The target is tryptophan 2,3-dioxygenase from Gammaproteobacteria.

Target sequence: MDDFISDKKINEFRDLVNSNSGFVYQTYKNKDGKNLWNLICSCMDWLTVATRHLSKAEDLDSNIDIRVMQTFSLISSIDIIFESINQLHRVFVNHKTLPFEGESSCFDNRLFTEEDDNSYFKSIRACFGAHPVNLKHSNTKRFASWPFDSHFESSELTVHLYSNKIGETDLVMHLKYSELLSFLKCRYEYLDVISEKIELAYSEFKDALSKQPIEQKEDPLEQLNILKNESKFRLNDDYYNSIIDELIMIFEAPPLDHSIENLANNYRASLVPLITEIRENLQAMNISDLENNFLLEPSSELYKTLSYEIGKFYSWLLSNRYDPLANYYIERFNKSSNSKYKFSIEDSESSLLLKLKLMLIDQDI

Starting minibinder sequence: DDDDDFYYYYNFLRNYFRSPKNRGRSFFFILRFLLKHVDREKLLAHRFYFDRFISLLRDYFQRYHGDDDFFLLYLILFD

Structure prediction before any mutation:
């Protein structure tokens, strides 16, 4: 089998499909009420298997019957690639057309000269292994012979198509492996055209949204609520959403005890650069790592000492607050901070998260 | 059907952890993400997907965090 057929191109295509902050997933999971994401994934899986099979195909056997069965496998593998490419084209390029419509450059000595390459390949599939009996062409029912070695060196397998009509002559179809492989190469390489369309669609999406201003607010909580909504339409990125949700919890927490409320206000003020970075990145449609995310991350020795308890605490908060050991984790935090932050199992989720953040940045405990 | 939901759910997580944009996320971000997106009881009940999920997480942690952090995450999620 020729070196052009490898799974490298389908692997690169899959990487593109999964790139750009999940643009393809977000756009196609519900396209006009249809789950086209499932179709895209199916096509990629079948392309991967078919290309791997073809790249490891054995040399054609000297025994004609074994070689005919190898040819059936080859045609079937090409058909998988052909149909998968057609479906991806309809999704990403044009739902009303097929690639290479009307082109007749792959098959030179065609029995059905009126057919384009797409239609002629389907005729090859029907004659050389799909339906060896009860074939129909030009209103004549025909029966395919078992393929045999061609008389001519330019043709490698031949099949006779016997007519069911009395007195009508038989047809003869010749198959050349180089022509099948040319057809395959053109269809597989068409992934490059589909890739260009995906990149263009992403670029246009980014340009359109980057021109739509995100409303600015002086109040950080109001700004965060706007950013949460804007993020939904700007690729709905889980990293940004998780950080926005955590910030909302920090800023919406009710006033803490008077002794620590000034610390809470100072901490909230220190987070404003992160809010600004999120807004600017969403505005520019540059969904990249956040440089200021470290402002939300624990940085004390207490974080290292209590990593398990902090993890279980998060698990408790996010599991409808059911954990029979929750009081133990709360008491560990109070003991480790000399009850400075007064964690209580009765505290709201927002208050508990804010207290945890204050404890973890506190250098005096 | 529950199996169909789990198949798409696993593929979502696989694509997430293999995406270049999600390289090197912090330990507690990964924990919060998994707590929000993973039904731990259903995952534990489905051995085929559990083994692949654990392998996926371990590969990610070996690349960005280390084995000690992976074992800590495992204990928090499944202990």
């Amino acid at each position: 089998m020729d070196d052009f057929i490898s799974d490298k191109k389908i692997n690169e295509f899959r990487d593109l499909v999964n790139s750009n902050s999940g643009f393809v997933y977000q756009t196609y999971k519900n396209k006009d009420g249809k789950n086209l994401w499932n179709l895209i994934c199916s096509c990629m899986d079948w392309l991967t298997v078919a290309t791997r099979h073809l790249s490891k195909a054995e040399d054609l056997d000297s025994n004609i019957d074994i070689r005919v069965m190898q040819t059936f496998s080859l045609i079937s593998s090409i058909d998988i690639i052909f149909e998968s490419i057609n479906q991806l084209h309809r999704v990403f390029v044009n739902h009303k057309t097929l690639p290479f419509e009307g082109e007749s450059s792959c098959f030179d000595n065609r029995l059905f000269t009126e057919e384009d390459d797409n239609s002629y390949f389907k005729s090859i599939r029907a004659c050389f292994g799909a339906h060896p009996v009860n074939l129909k062409h030009s209103n004549t029912k025909r029966f395919a012979s078992w393929p045999f070695d061609s008389h001519f060196e330019s043709s490698e397998l031949t099949v006779h198509l016997y007519s069911n009509k009395i007195g009508e002559t038989d047809l003869v179809m010749h198959l050349k492996y180089s022509e099948l492989l040319s057809f395959l190469k053109c269809r597989y390489e068409y992934l490059d055209v589909i890739s260009e369309k995906i990149e263009l669609a992403y670029s246009e999406f980014k340009d359109a949204l980057s021109k739509q201003p995100i409303e600015q607010k002086e109040d950080p909580l109001e700004q965060l609520n706007i950013l949460k909504n804007e993020s939904k339409f700007r690729l709905n990125d889980d990293y940004y959403n998780s950080i926005i949700d955590e910030l909302i919890m920090i800023f919406e927490a009710p006033p803490l005890d008077h002794s620590i409320e000034n610390l809470a206000n100072n901490y909230r003020a220190s987070l404003v650069p992160l809010i600004t970075e999120i807004r600017e990145n969403l505005q520019a449609m540059n969904i990249s790592d956040l440089e200021n995310n470290f402002l939300l991350e624990p940085s004390s020795e207490l974080y290292k000492t209590l990593s398990y308890e902090i993890g279980k605490f998060y698990s408790w908060l996010l599991s409808n607050r059911y954990d029979p050991l929750a009081n133990y984790y709360i008491e560990r935090f109070n003991k480790s901070s000399n009850s400075k932050y007064k964690f209580s199992i009765e505290d709201s989720e927002s208050s508990l998260l804010l207290k945890l953040k204050l404890m973890l940045i506190d250098q005096d405990i | 059907d529950d199996d169909d939901d789990f198949y798409y759910y696993y593929n979502f997580l696989r694509n997430y952890f293999r995406s270049p944009k999600n390289r090197g996320r912090s330990f507690f971000f990964i924990l919060r993400f998994l707590l929000k997106h993973v039904d731990r009881e259903k995952l534990l009940a489905h051995r085929f997907y559990f083994d692949r999920f654990i392998s996926l997480l371990r590969d990610y942690f070996q690349r960005y965090h280390g084995d000690d952090d992976f074992f800590l995450l495992y204990l928090i999620l499944f202990d």

Every structure and binding outcome here is a computed prediction, and none has been measured in an experiment.

## Mutant 1: positions 8 and 37

Might Y8F and H37N make the starting design, our first parent, a weaker predicted binder? The prediction is stronger, in fact, so this mutant becomes the parent.

In the binder's first helix, Y8 lies against target N38 and hydrogen bonds to it. Without the hydroxyl, F8 keeps that neighbor and also nestles against target Y25, K29, N35 and W37. Position 37, in the second helix, only grazes target D238 before and after. Elsewhere, binder S19 gains a hydrogen bond to the backbone of target N18. A plain aromatic ring plausibly suits the partly aromatic patch around position 8, though the two replacements are not tested separately.

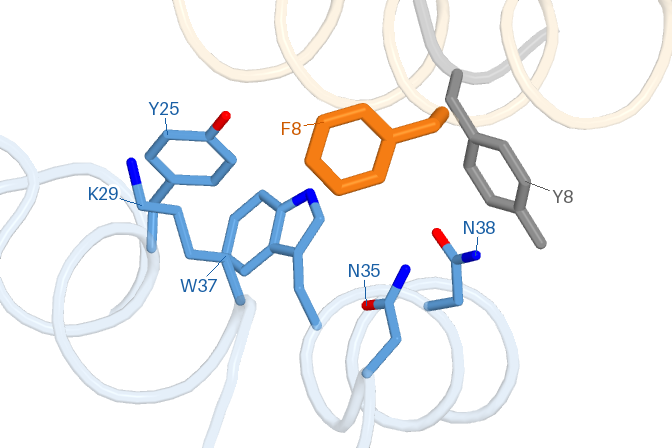
Y8F beside target Y25, K29, N35, W37 and N38, with the old side chain gray, the new one orange and target residues blue. Throughout, dashed lines are the polar contacts of just the one model drawn; the text follows the consensus of the predictions, so the two can differ.

## Mutant 2: positions 29 and 75

What should we expect from F29Q and L75R? Predicted binding improves over the parent, and both are carried forward.

F29, in the second helix, rests against target D238, Y239 and S242. Q29 keeps Y239 and reaches E297, and a polar amide may sit more comfortably than a hydrophobic ring among these acidic residues. In the fifth helix, L75 scarcely reaches the target, whereas the longer R75 lies against target Y308. Binder K36 also recovers a salt bridge with target D245. Either replacement could account for the gain.

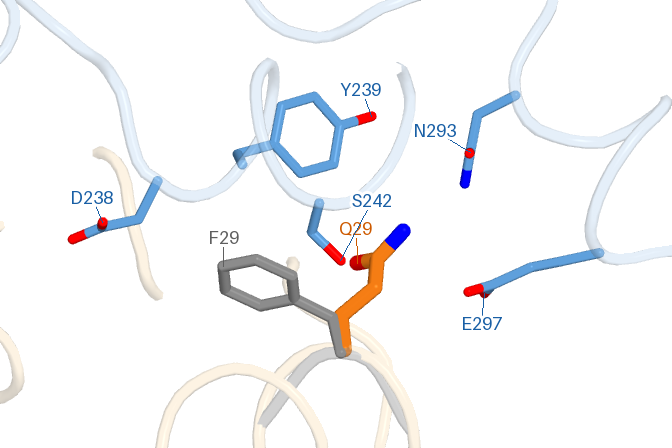
F29Q with target D238, Y239, S242, N293 and E297.

## Mutant 3: positions 32, 36 and 48

Is the mutant with R32K, K36R and F48Y predicted to bind more weakly than the parent, or more strongly? The prediction is more strongly, making this the new parent.

Positions 32 and 36 face an acidic patch from the second helix. K32 keeps the salt bridges that R32 makes with target E246 and E297, and its contact with Y314, but loses a hydrogen bond to S242 and sits near the like-charged K357. Where K36 pairs only with target D245, R36 bridges both D238 and D245, perhaps because arginine spreads its charge over a broader group. Binder N37 also gains a hydrogen bond to target D238. Position 48 has no lasting target contact either way.

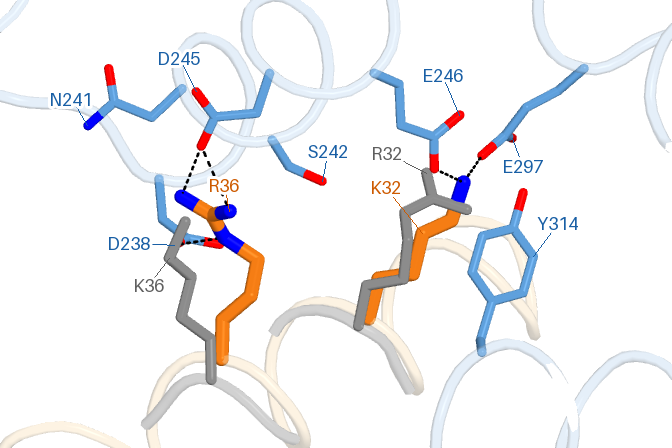
R32K and K36R with target D238, S242, D245, E246, E297 and Y314.

## Mutant 4: positions 18 and 21

Do R18Q and K21N weaken the modelled binding? No, predicted binding is about the same, and the parent stays.

Q18 removes a positive charge in the first helix that sits close to target R14. In the following loop, N21 gives up the salt bridge of K21 with target D237 and its hydrogen bond to the backbone of I287, bonding to target S21 instead. Relief from repulsion may offset the lost bonds, or neither change may matter much.

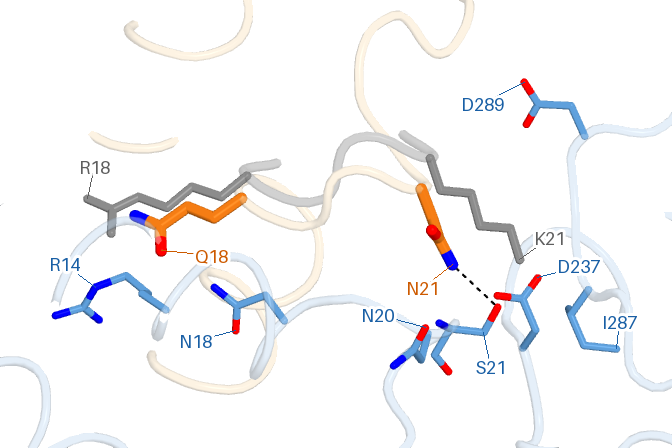
K21N and R18Q with target R14, N18, S21, D237 and I287.

## Mutant 5: positions 12 and 14

Can you tell whether F12K and R14D make a weaker predicted binder? They are computed to give a roughly equivalent one, so neither is kept.

Both sit in the first helix. K12 leans on target Y25 as F12 does, presumably using its hydrocarbon stem. Binder R14 has mixed surroundings, forming a salt bridge with target D45 while lying near the target's own R14. D14 has no stable contact, so attraction and repulsion disappear together, which may explain the small net effect.

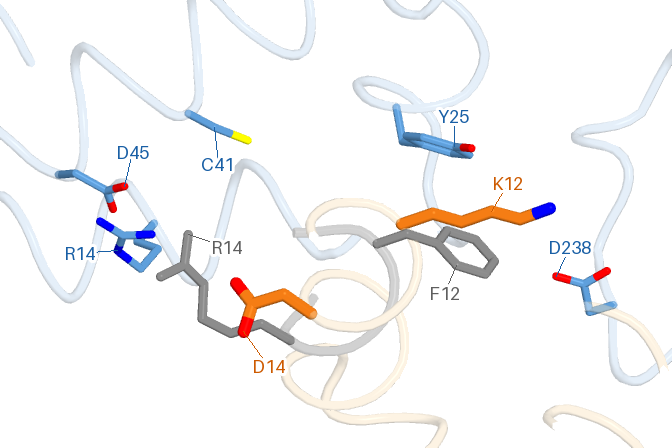
F12K and R14D with target R14, Y25, C41 and D45.

## Mutant 6: positions 15, 41 and 44

How should N15A, E41D and L44M compare with the parent? Binding is expected to improve, and this mutant takes over as parent.

N15, in the first helix, touches target W37 and hydrogen bonds to target N18. A15 keeps only the W37 contact, while binder F8 gains a hydrogen bond involving the backbone with target N38. Alanine is small and favors helices, so it may let this helix settle better. Positions 41 and 44, in the third helix, make no persistent target contact before or after, but an indirect contribution remains possible.

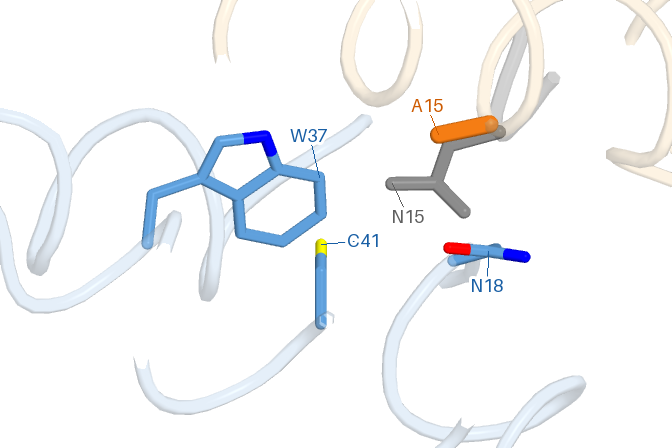
N15A with target N18, W37 and C41.

## Mutant 7: positions 11, 14 and 75

With N11S, R14E and R75W, would predicted binding be weaker or stronger? It is computed to be weaker, and the parent is retained.

Shortening N11 to serine leaves only a glancing contact with target C41, and E14 loses the salt bridge to target D45. Despite its size, W75 merely brushes target Y308, where R75 lies against it. Binder Y7, F8 and K21 also lose contacts. Since mutant 5 tolerates an acid at position 14, the looser fit at 11 or 75 seems the likelier cause.

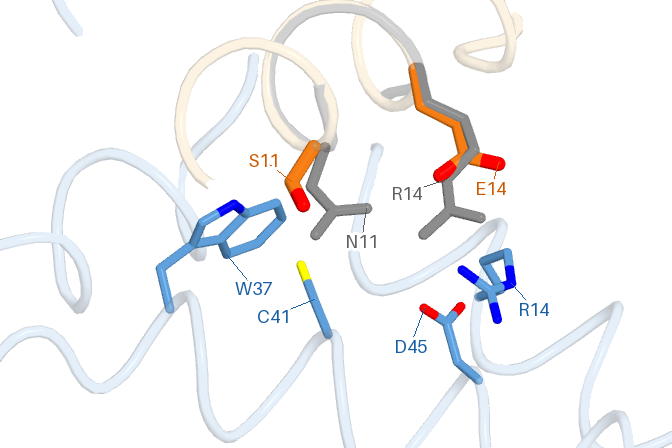
N11S and R14E with target R14, W37, C41 and D45.

## Mutant 8: positions 32 and 35

Are K32Y and L35R expected to make this a weaker binder? Yes, far weaker by prediction, and both are discarded.

The mutant cannot be placed reliably on the target, so we must reason from the parent. There, K32 pairs with target E246 and E297, while L35, one helical turn along, fits against target Y314, S315 and L318. Tyrosine cannot form those salt bridges, and arginine brings a charge to a largely hydrophobic contact. Either could undermine the second helix's modelled grip.

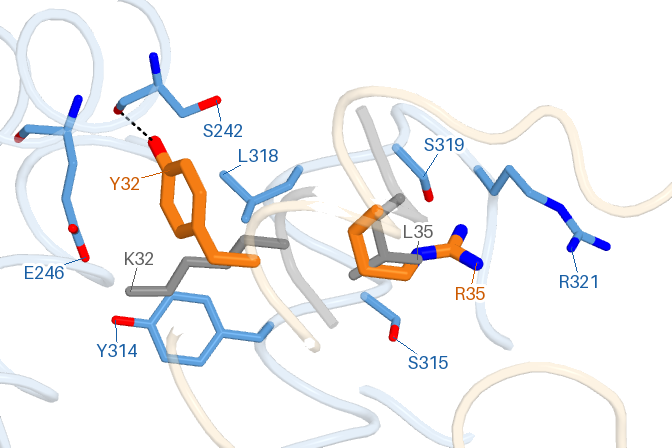
K32Y and L35R with target E246, Y314, S315 and L318.

## Mutant 9: positions 15 and 21

Might A15H and K21L weaken the computed binding? Yes, the prediction is for a weaker binder, so the parent stands.

H15 touches target W37 and hydrogen bonds to target N18, much as N15 does in earlier designs, and the backbone hydrogen bond between binder F8 and target N38 disappears. This fits the idea that a small residue serves position 15 better than an extra polar contact. L21 touches target S21 but loses the bonds to D237 and I287. Mutant 4 loses those too with little net cost, so they may not be the whole explanation.

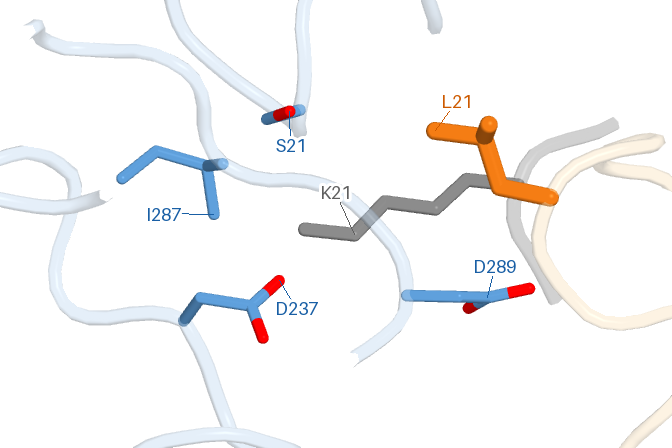
K21L with target S21, D237, I287 and D289.

## Mutant 10: positions 8, 19 and 25

What outcome would you expect from F8Y, S19D and R25E? Predicted binding is impaired by a wide margin, and none is kept.

Y8 hydrogen bonds to target Y25 but loses the broad contact that F8 enjoys, echoing mutant 1 in reverse. In the loop, S19 hardly meets the target, whereas D19 places a negative charge near target D237. E25 still touches target Y239 but forfeits the salt bridge of R25 with D289. Binder K21 shifts toward new neighbors. Poorer packing and acids facing an acidic surface could both contribute.

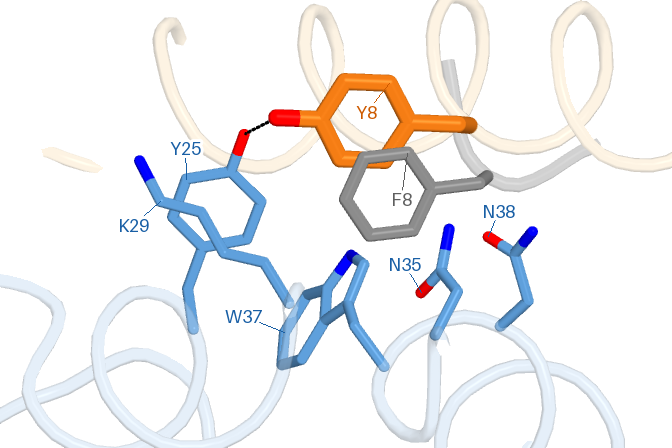
F8Y with target Y25, K29, N35, W37 and N38.

## Mutant 11: positions 7, 14 and 40

Is the mutant with Y7Q, R14S and R40V expected to bind more weakly than the parent, or more strongly? More weakly, by prediction, so the parent remains.

In the first helix, Y7 covers target N38, C41 and S42 and hydrogen bonds to the S42 backbone. In the third, R40 hydrogen bonds to target S315 and S319, despite nearby R321. None of the new side chains holds a lasting contact, and F8 again loses its backbone bond. Given mutant 5, lost reach at positions 7 and 40 probably matters more than the change at 14.

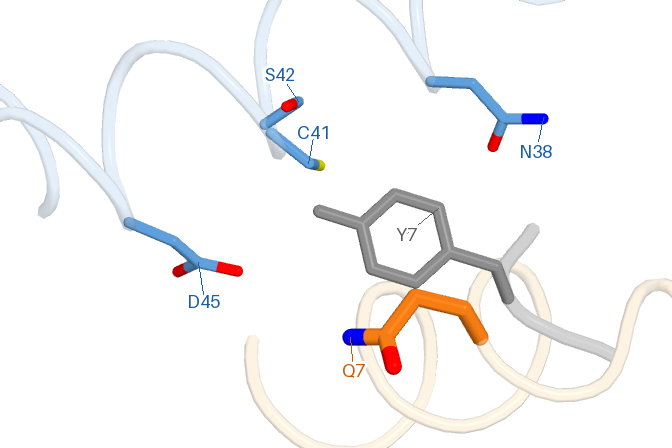
Y7Q with target N38, C41, S42 and D45.

## Mutant 12: positions 8, 14 and 76

Do F8H, R14F and I76Q weaken the modelled binding? Yes, predicted binding is much weaker, and the parent is unchanged.

No dependable binding arrangement emerges, so the new contacts are unknown. Histidine is more polar than F8, which may suit that patch poorly, as tyrosine seems to. Glutamine replaces the hydrophobic I76, which sits against target Y308 and G311 from the fifth helix. F14 removes the salt bridge to target D45 and adds bulk. The causes cannot be separated.

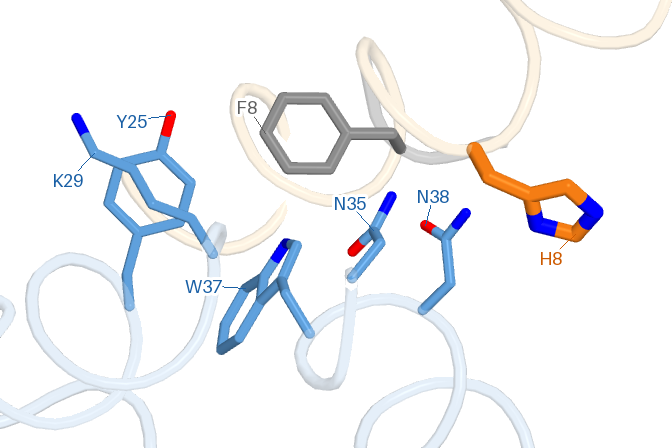
F8H, with the mutant laid onto the parent's pose, beside target Y25, K29, N35, W37 and N38.

## Mutant 13: positions 35, 72 and 76

Could L35V, L72P and I76R leave us with a weaker predicted binder? Yes, a far weaker one is expected, and they are dropped.

The mutant's position on the target is too uncertain to read contacts from. Valine may be too short to replace L35 against target Y314 and L318. Proline removes the L72 side chain from target Y308 and could distort the fifth helix. R76 would bring a positive charge near target K312, to which I76 has a backbone hydrogen bond. Each is a plausible liability.

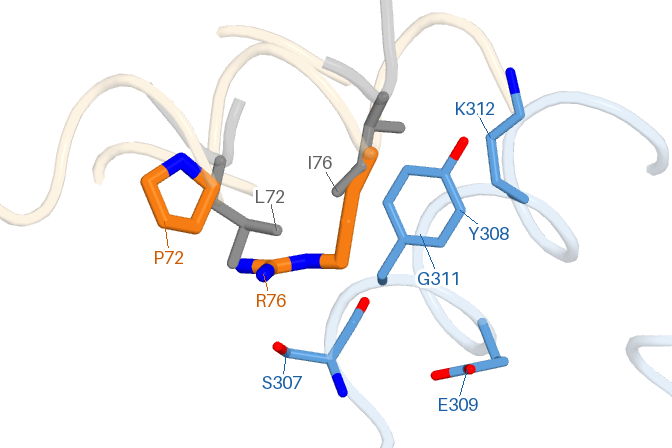
I76R and L72P, with the mutant laid onto the parent's pose, beside target S307, Y308, G311 and K312.

## What the predictions favor

The best design overall is mutant 6, predicted to bind far better than the start, with a confidently modelled interface. It carries Y8F, N15A, F29Q, R32K, K36R, H37N, E41D, L44M, F48Y and L75R.

Final sequence: DDDDDFYFYYNFLRAYFRSPKNRGRSFFQILKFLLRNVDRDKLMAHRYYFDRFISLLRDYFQRYHGDDDFFLLYRILFD

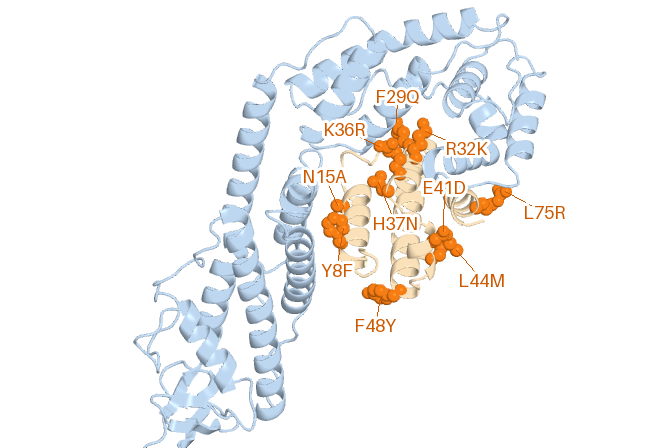
The final complex, with the target pale blue, the binder pale orange and side chains that differ from the start shown as orange spheres.

Because replacements come in groups, these preferences are inferences. In the binder's first helix, the predictions favor phenylalanine at 8 against target Y25 and W37, tyrosine at 7 and a small residue at 15. Positions 12, 14 and 18 appear more forgiving.

Toward the target's acidic surface, they favor positive side chains at binder positions 25, 32 and 36, with glutamine at 29. Along the target stretch from Y303 to S319, they favor hydrophobic L35, L72 and I76, with arginines at 40 and 75. Binder F28 and L31 also rest there but are untested.

The predictions argue against polar rings at 8, acids in the loop facing target D237 and D289, loss of the charge at 32, proline in the fifth helix, and shortened, polar or charged replacements for the hydrophobic residues at 35 and 76.